The target is the bacterial ribosome maturation factor RimM.

Target sequence: MDNRSGSLLEIGKIVGTHGLRGDLKVRLHSGTPEILLDADQVTLHLPSGEKLTVEPTRQSLHKGQVLLRLQGYDSINQVEPMIGAQVLLHEAQLPELEEDEYYWADLKGLQVVDQQKGVLGKLHQMFNTAAHDTYVVTGPYGEVLIPAVAQFIQEIDLDQRVMRVDLPEGLVPDEE

Starting minibinder sequence: SNYYEDLVKELVEELGKSYDRTRRIIFAHIQVLKAELKEAEEAEEKDEELIAQIKEAIEGLEKYHEEYKALVKAAQ

This is the structural model for those sequences.
Amino acid sequence: MDNRSGSLLEIGKIVGTHGLRGDLKVRLHSGTPEILLDADQVTLHLPSGEKLTVEPTRQSLHKGQVLLRLQGYDSINQVEPMIGAQVLLHEAQLPELEEDEYYWADLKGLQVVDQQKGVLGKLHQMFNTAAHDTYVVTGPYGEVLIPAVAQFIQEIDLDQRVMRVDLPEGLVPDEE
Amino acid sequence: SNYYEDLVKELVEELGKSYDRTRRIIFAHIQVLKAELKEAEEAEEKDEELIAQIKEAIEGLEKYHEEYKALVKAAQ
């Protein structure tokens, strides 16, 4: 696959501030902190609708979250309006993926279809654990929590925007 | 603290402590371990220590699953 520089991928969200000197707490959707700790440029999509491309002046890890300070923004009053902003990196700043790895931006919104139950809905969230990632799918069965493991994930077709799964009995709740 | 207790604690923290959501996640992880156990038992060259570890993890998580099933029922 030809991996071109220029596409922006959402990799996290500003969830708060830290201290008085303009540190922003960033929650990553997936991946490791190094993608943001080593970044020399970030793009924010602010709640106002404004896009801001800026250099970090300080990056560090604190209690499992990345703290980010931005050039020209060094007080809490300047950065409080950024809470809720999407944090984006250019595709070229991201590590090259293994054959069966995916970025969250590519997976978000896929239609999820189970071999037995049919359409489960749309993939709209994921969370990480030490054991495995878990996909959160919402649709006709309500919320379905799917471990992102090879035994259950049969195919991810990014062209057709479909994820096919084969879930064991009991993972899909009864219909409401 | 052992493996399955640490895993359950982490899962509960990620999901905001909903009893039913936690129960479903514990159940999902049990199913992952059962699939891994099947693969380990069917392997050409068996790793008996791994098989025993997976069985112990399943047994521990099944106890937590029953606890959370009871919590869900009591909360209704």

Nothing here is measured: every structure and every outcome is a computed prediction.

What happens if a small hydrophobic side chain becomes a large one, as in V32W? Val32, on the binder's second helix, rests against the target's Pro147, Val149 and Phe152. Predicted affinity stays about level, so the starting design remains the current lead. The tryptophan keeps Val149 and Phe152, trades Pro147 for the target's His132, and hydrogen-bonds to the target's Gln151, as the binder's Glu36 now does too. The site seems to have room for the ring, but added contacts need not mean added benefit.

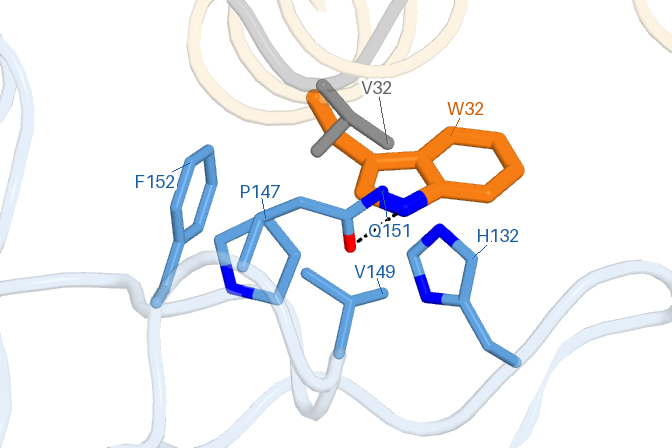
The V32W replacement, with the old side chain in gray, the new one in orange, and the target's His132, Pro147, Val149, Gln151 and Phe152 in blue. Dashes in these pictures mark polar contacts in a single prediction; a bond that most other predictions lack is treated as absent in the text.

How does a tryptophan fare on the first helix, where Y3W replaces a binder tyrosine that only grazes the target's Ala131? The mutant ties with the current lead in silico and is set aside. Trp3 grazes the same alanine, which suggests that this position is too peripheral for ring size to matter.

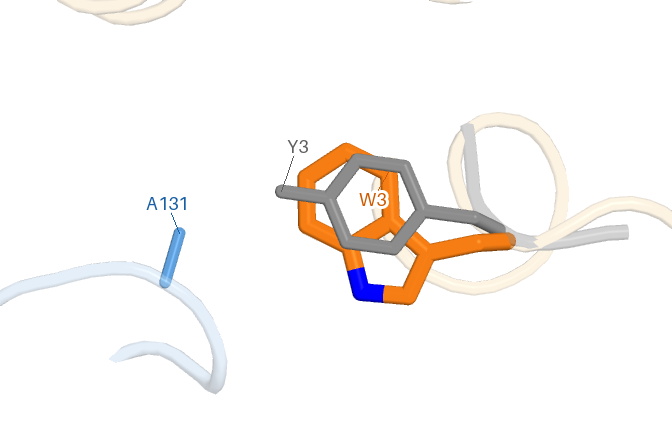
The Y3W replacement beside the target's Ala131.

Does the length of an acidic side chain matter? E10D shortens the binder's Glu10, a first-helix residue that lies against the target's Thr129 and hydrogen-bonds to the backbone of Ala130. By the score the designs are comparable, and glutamate stays. Aspartate loses the Thr129 contact but keeps the hydrogen bond, which may be the more useful interaction.

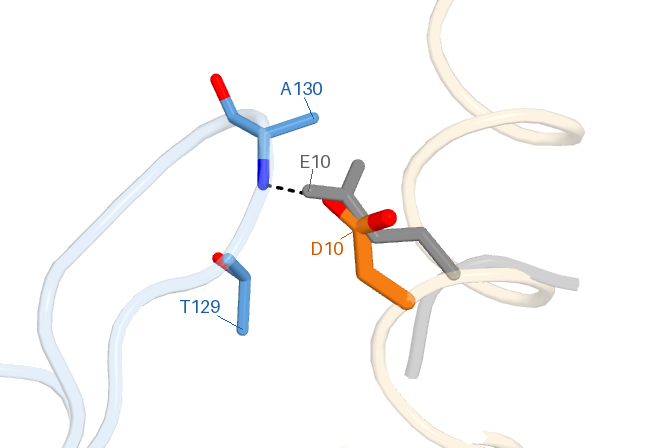
The E10D replacement with the target's Thr129 and Ala130.

What about a positive charge on the second helix, where the binder's Gln31 meets the target's Pro168? The Q31K mutant is predicted to bind about as well as the current lead and is not carried forward. Lysine still reaches Pro168 and adds a hydrogen bond to the backbone of the target's Glu169, while the binder's Ala35 loses touch with the target's Gln151. Gain and loss may simply cancel.

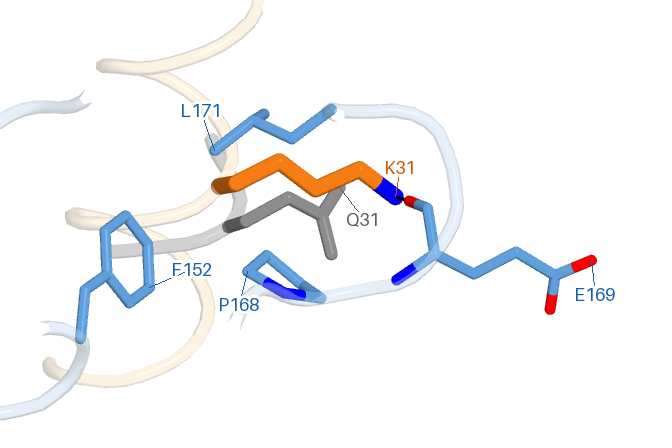
The Q31K replacement among the target's Phe152, Pro168, Glu169 and Leu171.

And if a charge is removed with little change of shape? E36Q turns the binder's Glu36, a second-helix residue that only brushes the target's Gln151, into its amide. Predicted affinity rises, and this mutant becomes the current lead. Gln36 touches Gln151 just as lightly, although the binder's Gln31 now also meets the target's Phe152. The contacts explain little, but shedding a negative charge may help this stretch of helix settle.

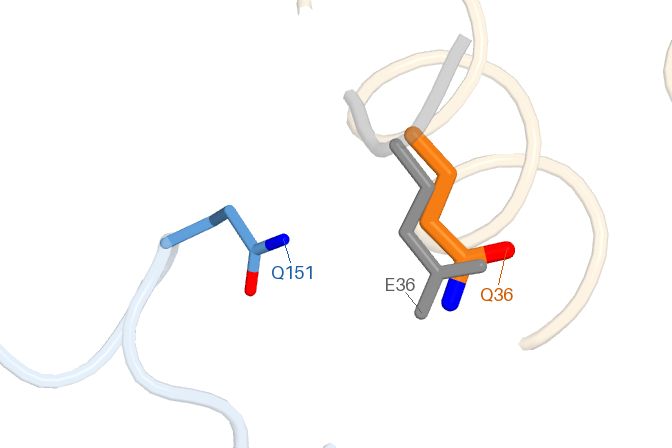
The E36Q replacement near the target's Gln151.

With Gln36 in place, what follows from H29I? The binder's His29, on the second helix, both leans on the target's His132 and hydrogen-bonds to it. The predicted stability of the complex hardly moves, and the current lead is retained. Isoleucine only skims His132, and the binder's Glu39 no longer fits closely against the target's Gln151. The histidine pairing apparently contributes less than its appearance suggests.

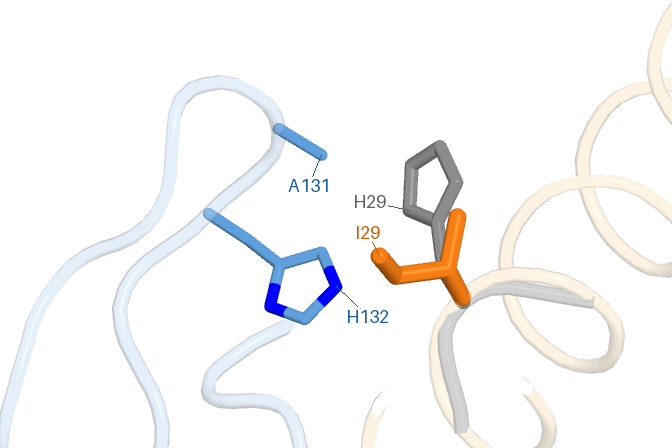
The H29I replacement with the target's Ala131 and His132.

What does a charge reversal do farther along that helix? E39K replaces the binder's Glu39, which sits against the target's Gln151 and forms a hydrogen bond with it. The mutant underperforms in silico and is dropped. Lysine finds no lasting partner, and a contact gained between the binder's Leu15 and the target's Phe127 does not compensate. A carboxylate can accept a hydrogen bond from the glutamine amide, whereas lysine's side chain can only donate, which may explain the loss.

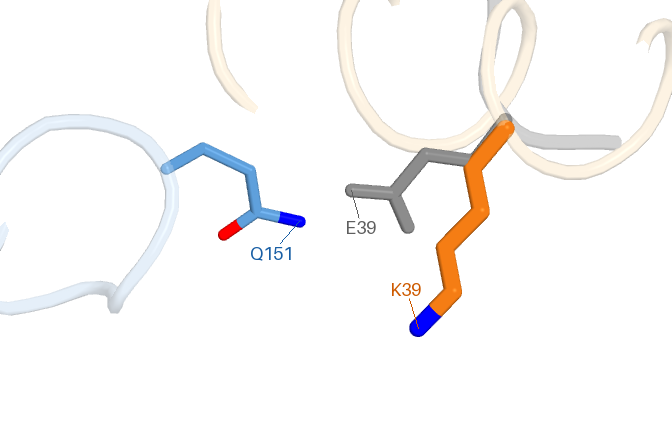
The E39K replacement beside the target's Gln151.

How does histidine compare with arginine in R24H? The binder's Arg24, early in the second helix, forms a salt bridge with the target's Glu143 and lies along Leu145. Predicted affinity falls steeply, so arginine stays. The mutant cannot be placed reliably on the target, leaving no new contacts to interpret. Histidine is shorter and mostly neutral, and it probably cannot maintain a salt bridge that helps to position the binder.

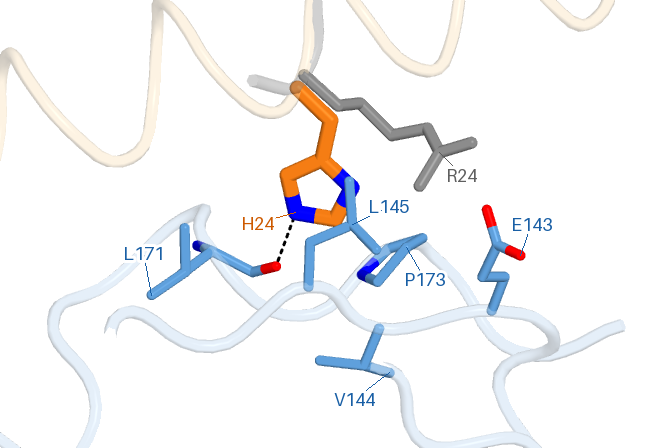
The R24H replacement with the target's Glu143, Val144, Leu145, Leu171 and Pro173.

What should we expect from K17D, which reverses the charge of a binder loop residue with no lasting hold on the target? The mutant is predicted to bind better and takes over as the current lead, carrying E36Q with it. Asp17 also stays clear of the target. Elsewhere, the binder's Leu11 and Leu15 gain contacts with the target's Thr129 and Phe127 respectively, while the binder's His29 loses its hydrogen bond to the target's His132. The effect is presumably indirect, through loop shape or overall charge.

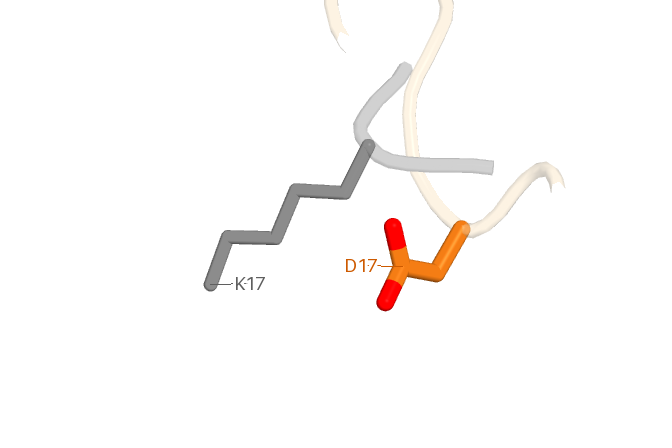
The K17D replacement, with the old binder laid onto the new pose and no target residue close enough to draw.

How is an aromatic ring received at binder position 31? Q31F replaces a glutamine that now nestles among the target's Phe152, Pro168 and Leu171. This mutant is far inferior by the score and is discarded. Phenylalanine keeps Pro168 and Leu171 and reaches the target's Gly170, but it loses Phe152, and the binder's Phe27 loses Leu171. Farther away, the binder's Leu7 and Arg21 pick up the target's Ala131 and Gln125. Since flexible lysine was tolerated in the starting design, the likely trouble is a rigid ring competing with Phe27 for space.

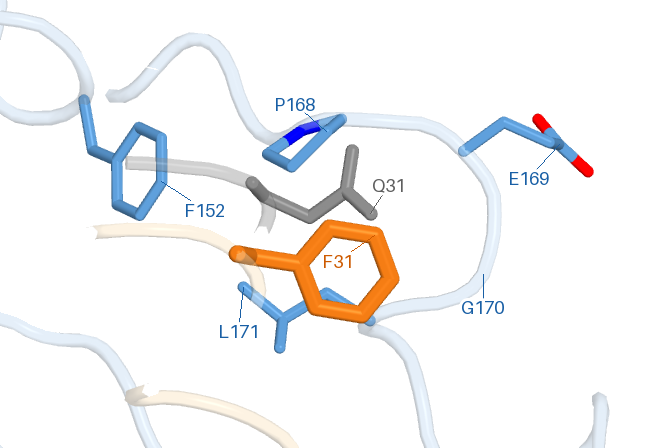
The Q31F replacement among the target's Phe152, Pro168, Glu169, Gly170 and Leu171.

What does the same ring do one helical turn along, where the binder's Ala35 touches the target's Gln151? A35F is predicted to destabilize the complex, and alanine is kept. Phe35 still meets Gln151, but the binder's Glu39 loses both its close fit and its hydrogen bond to that residue. Renewed contacts from the binder's Glu10 and His29 do not make up for it. A small side chain here probably leaves Glu39 room to reach its partner.

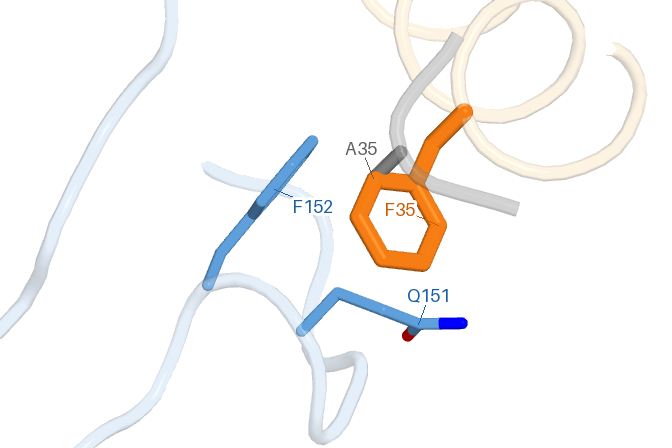
The A35F replacement with the target's Gln151 and Phe152.

What comes of R21E, near the start of the second helix, where the binder's Arg21 forms a salt bridge with the target's Glu143? The mutant is predicted to bind much worse, and the current lead stands. Glu21 holds on to nothing, and the losses spread: the binder's Arg24 gives up its hydrogen bond to the Glu143 backbone, Glu39 its bond to the target's Gln151, and Leu15 its contact with the target's Phe127. The binder's Leu7 and Glu14 find the target's Ala131 and Ala130. Repulsion between Glu21 and Glu143 plausibly shifts the whole binder.

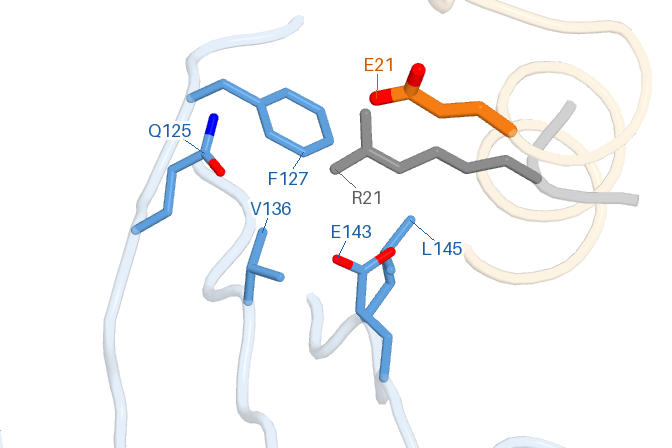
The R21E replacement with the target's Gln125, Phe127, Val136, Glu143 and Leu145.

What if a hydrophobic side chain is trimmed? I25A cuts back the binder's Ile25, on the second helix, which in the current lead only just reaches the target's Leu145. The mutant outperforms that design in silico, so I25A joins E36Q and K17D. Alanine lightly touches the target's Phe127 and Leu145. The binder's Glu14 now rests on Phe127 and its Glu10 regains the target's Thr129 and Ala130, though its Arg24 slips off Leu145. Less bulk may let the first helix sit closer, and alanine also suits a helix well.

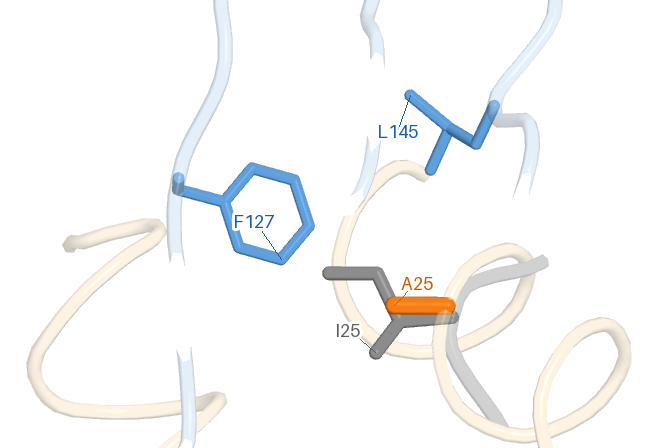
The I25A replacement near the target's Phe127 and Leu145.

Does it make a difference if the binder's Glu39, still touching and hydrogen-bonded to the target's Gln151, is shortened by E39D? Predicted affinity is essentially unchanged, and the current lead keeps its glutamate. Aspartate gives up the snug contact but preserves the hydrogen bond. Set beside E39K, this suggests that the acidic group matters more than the length of the chain.

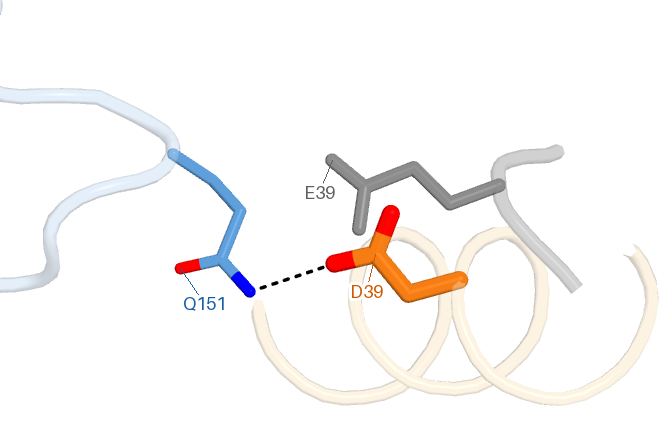
The E39D replacement beside the target's Gln151.

How does the first helix respond to E10K, given that the binder's Glu10 again touches the target's Thr129 and bonds to the backbone of Ala130? Predicted affinity falls, and the replacement is not kept. Lysine loses both interactions and merely grazes Ala130. Because aspartate was tolerated earlier, the likely need is a side chain that can accept a hydrogen bond from the target's backbone.

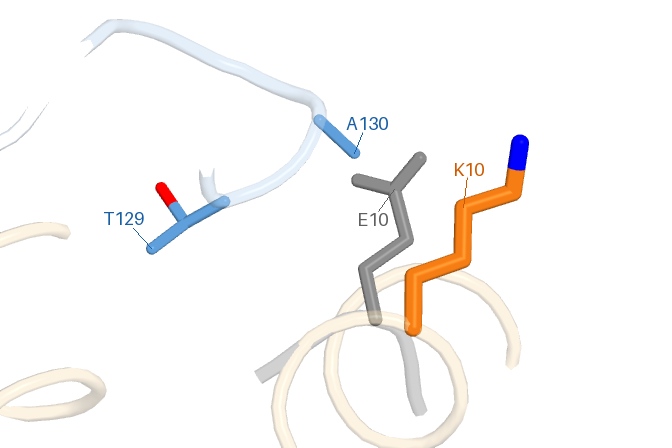
The E10K replacement with the target's Thr129 and Ala130.

What about a ring that carries a polar hydroxyl? Q31Y returns to the binder's Gln31, still in contact with the target's Phe152, Pro168 and Leu171. By the score the mutant is inferior, so glutamine remains. Of those partners tyrosine retains only Pro168, and the binder's Glu39 loosens against the target's Gln151. As with phenylalanine, a ring seems to fit this spot less well than a slender, flexible side chain.

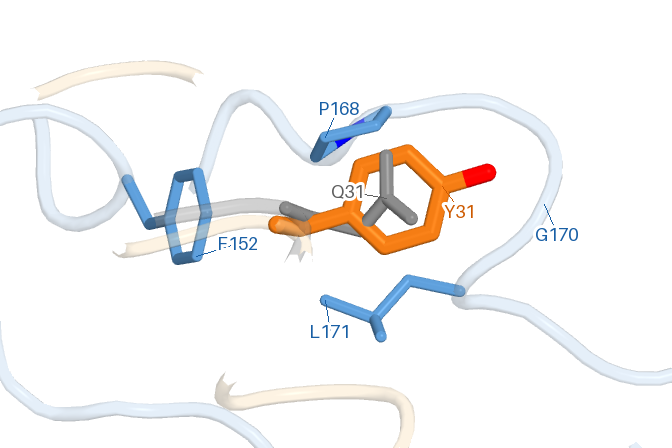
The Q31Y replacement among the target's Phe152, Pro168, Gly170 and Leu171.

How does tyrosine do on the first helix, where the binder's Leu15 lies against the target's Phe127? L15Y is predicted to destabilize the complex, and leucine stays. Tyr15 keeps Phe127 and adds the target's Leu145, but the binder's Leu7 and Leu11 both come away from the target's Thr129. The larger side chain may lever the helix outward, costing more than it gains locally.

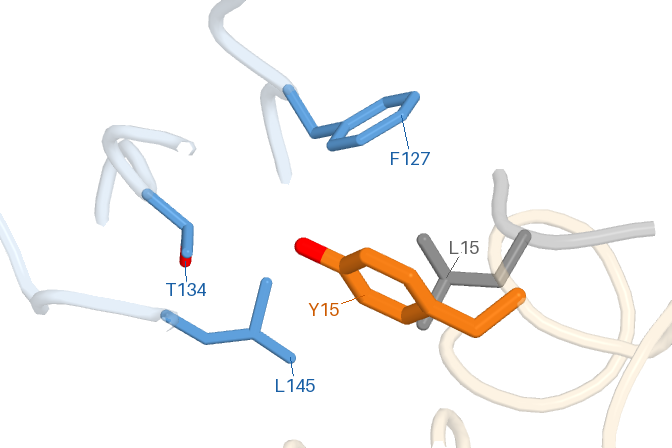
The L15Y replacement with the target's Phe127, Thr134 and Leu145.

The best design overall therefore combines K17D, I25A and E36Q. It is predicted to bind far better than the starting design, and its interface is modelled with confidence.

Final sequence: SNYYEDLVKELVEELGDSYDRTRRAIFAHIQVLKAQLKEAEEAEEKDEELIAQIKEAIEGLEKYHEEYKALVKAAQ

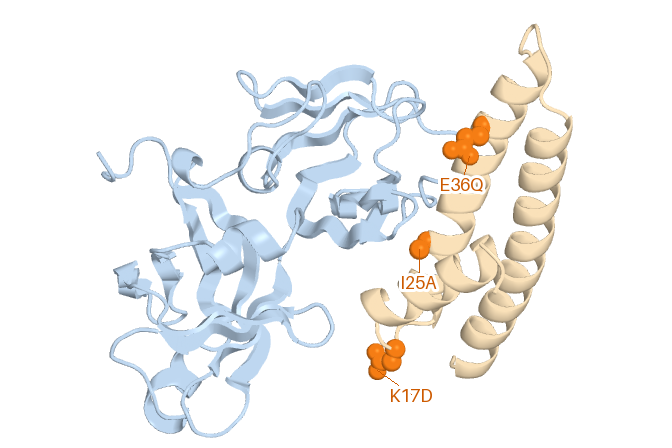
The whole final complex, with the target in pale blue, the binder in pale orange, and the side chains from K17D, I25A and E36Q as orange spheres.

So what does RimM want from a binder? The predictions most strongly favor arginines at binder positions 21 and 24, facing the target's Glu143. They also favor acids at 10 and 39, of either length, to hydrogen-bond with the target's Ala130 backbone and Gln151. In the modelled complex, the binder's Leu7, Leu11, Glu14 and Leu15 cover the target's Thr129 and Phe127. Its Phe27 meets the target's Gly170 and Leu171, while its Ala28 and Val32 occupy the patch around the target's Pro147.

The predictions further favor a flexible polar side chain at binder position 31, alanine at 25 and 35, aspartate at 17 and glutamine at 36. They argue against aromatic rings at 15, 31 and 35, lysine at 10 or 39, and giving up either arginine. Here the predicted gains all come from residues that touch the target lightly or not at all, so the favored approach is to preserve the main contacts and adjust the bulk and charge around them.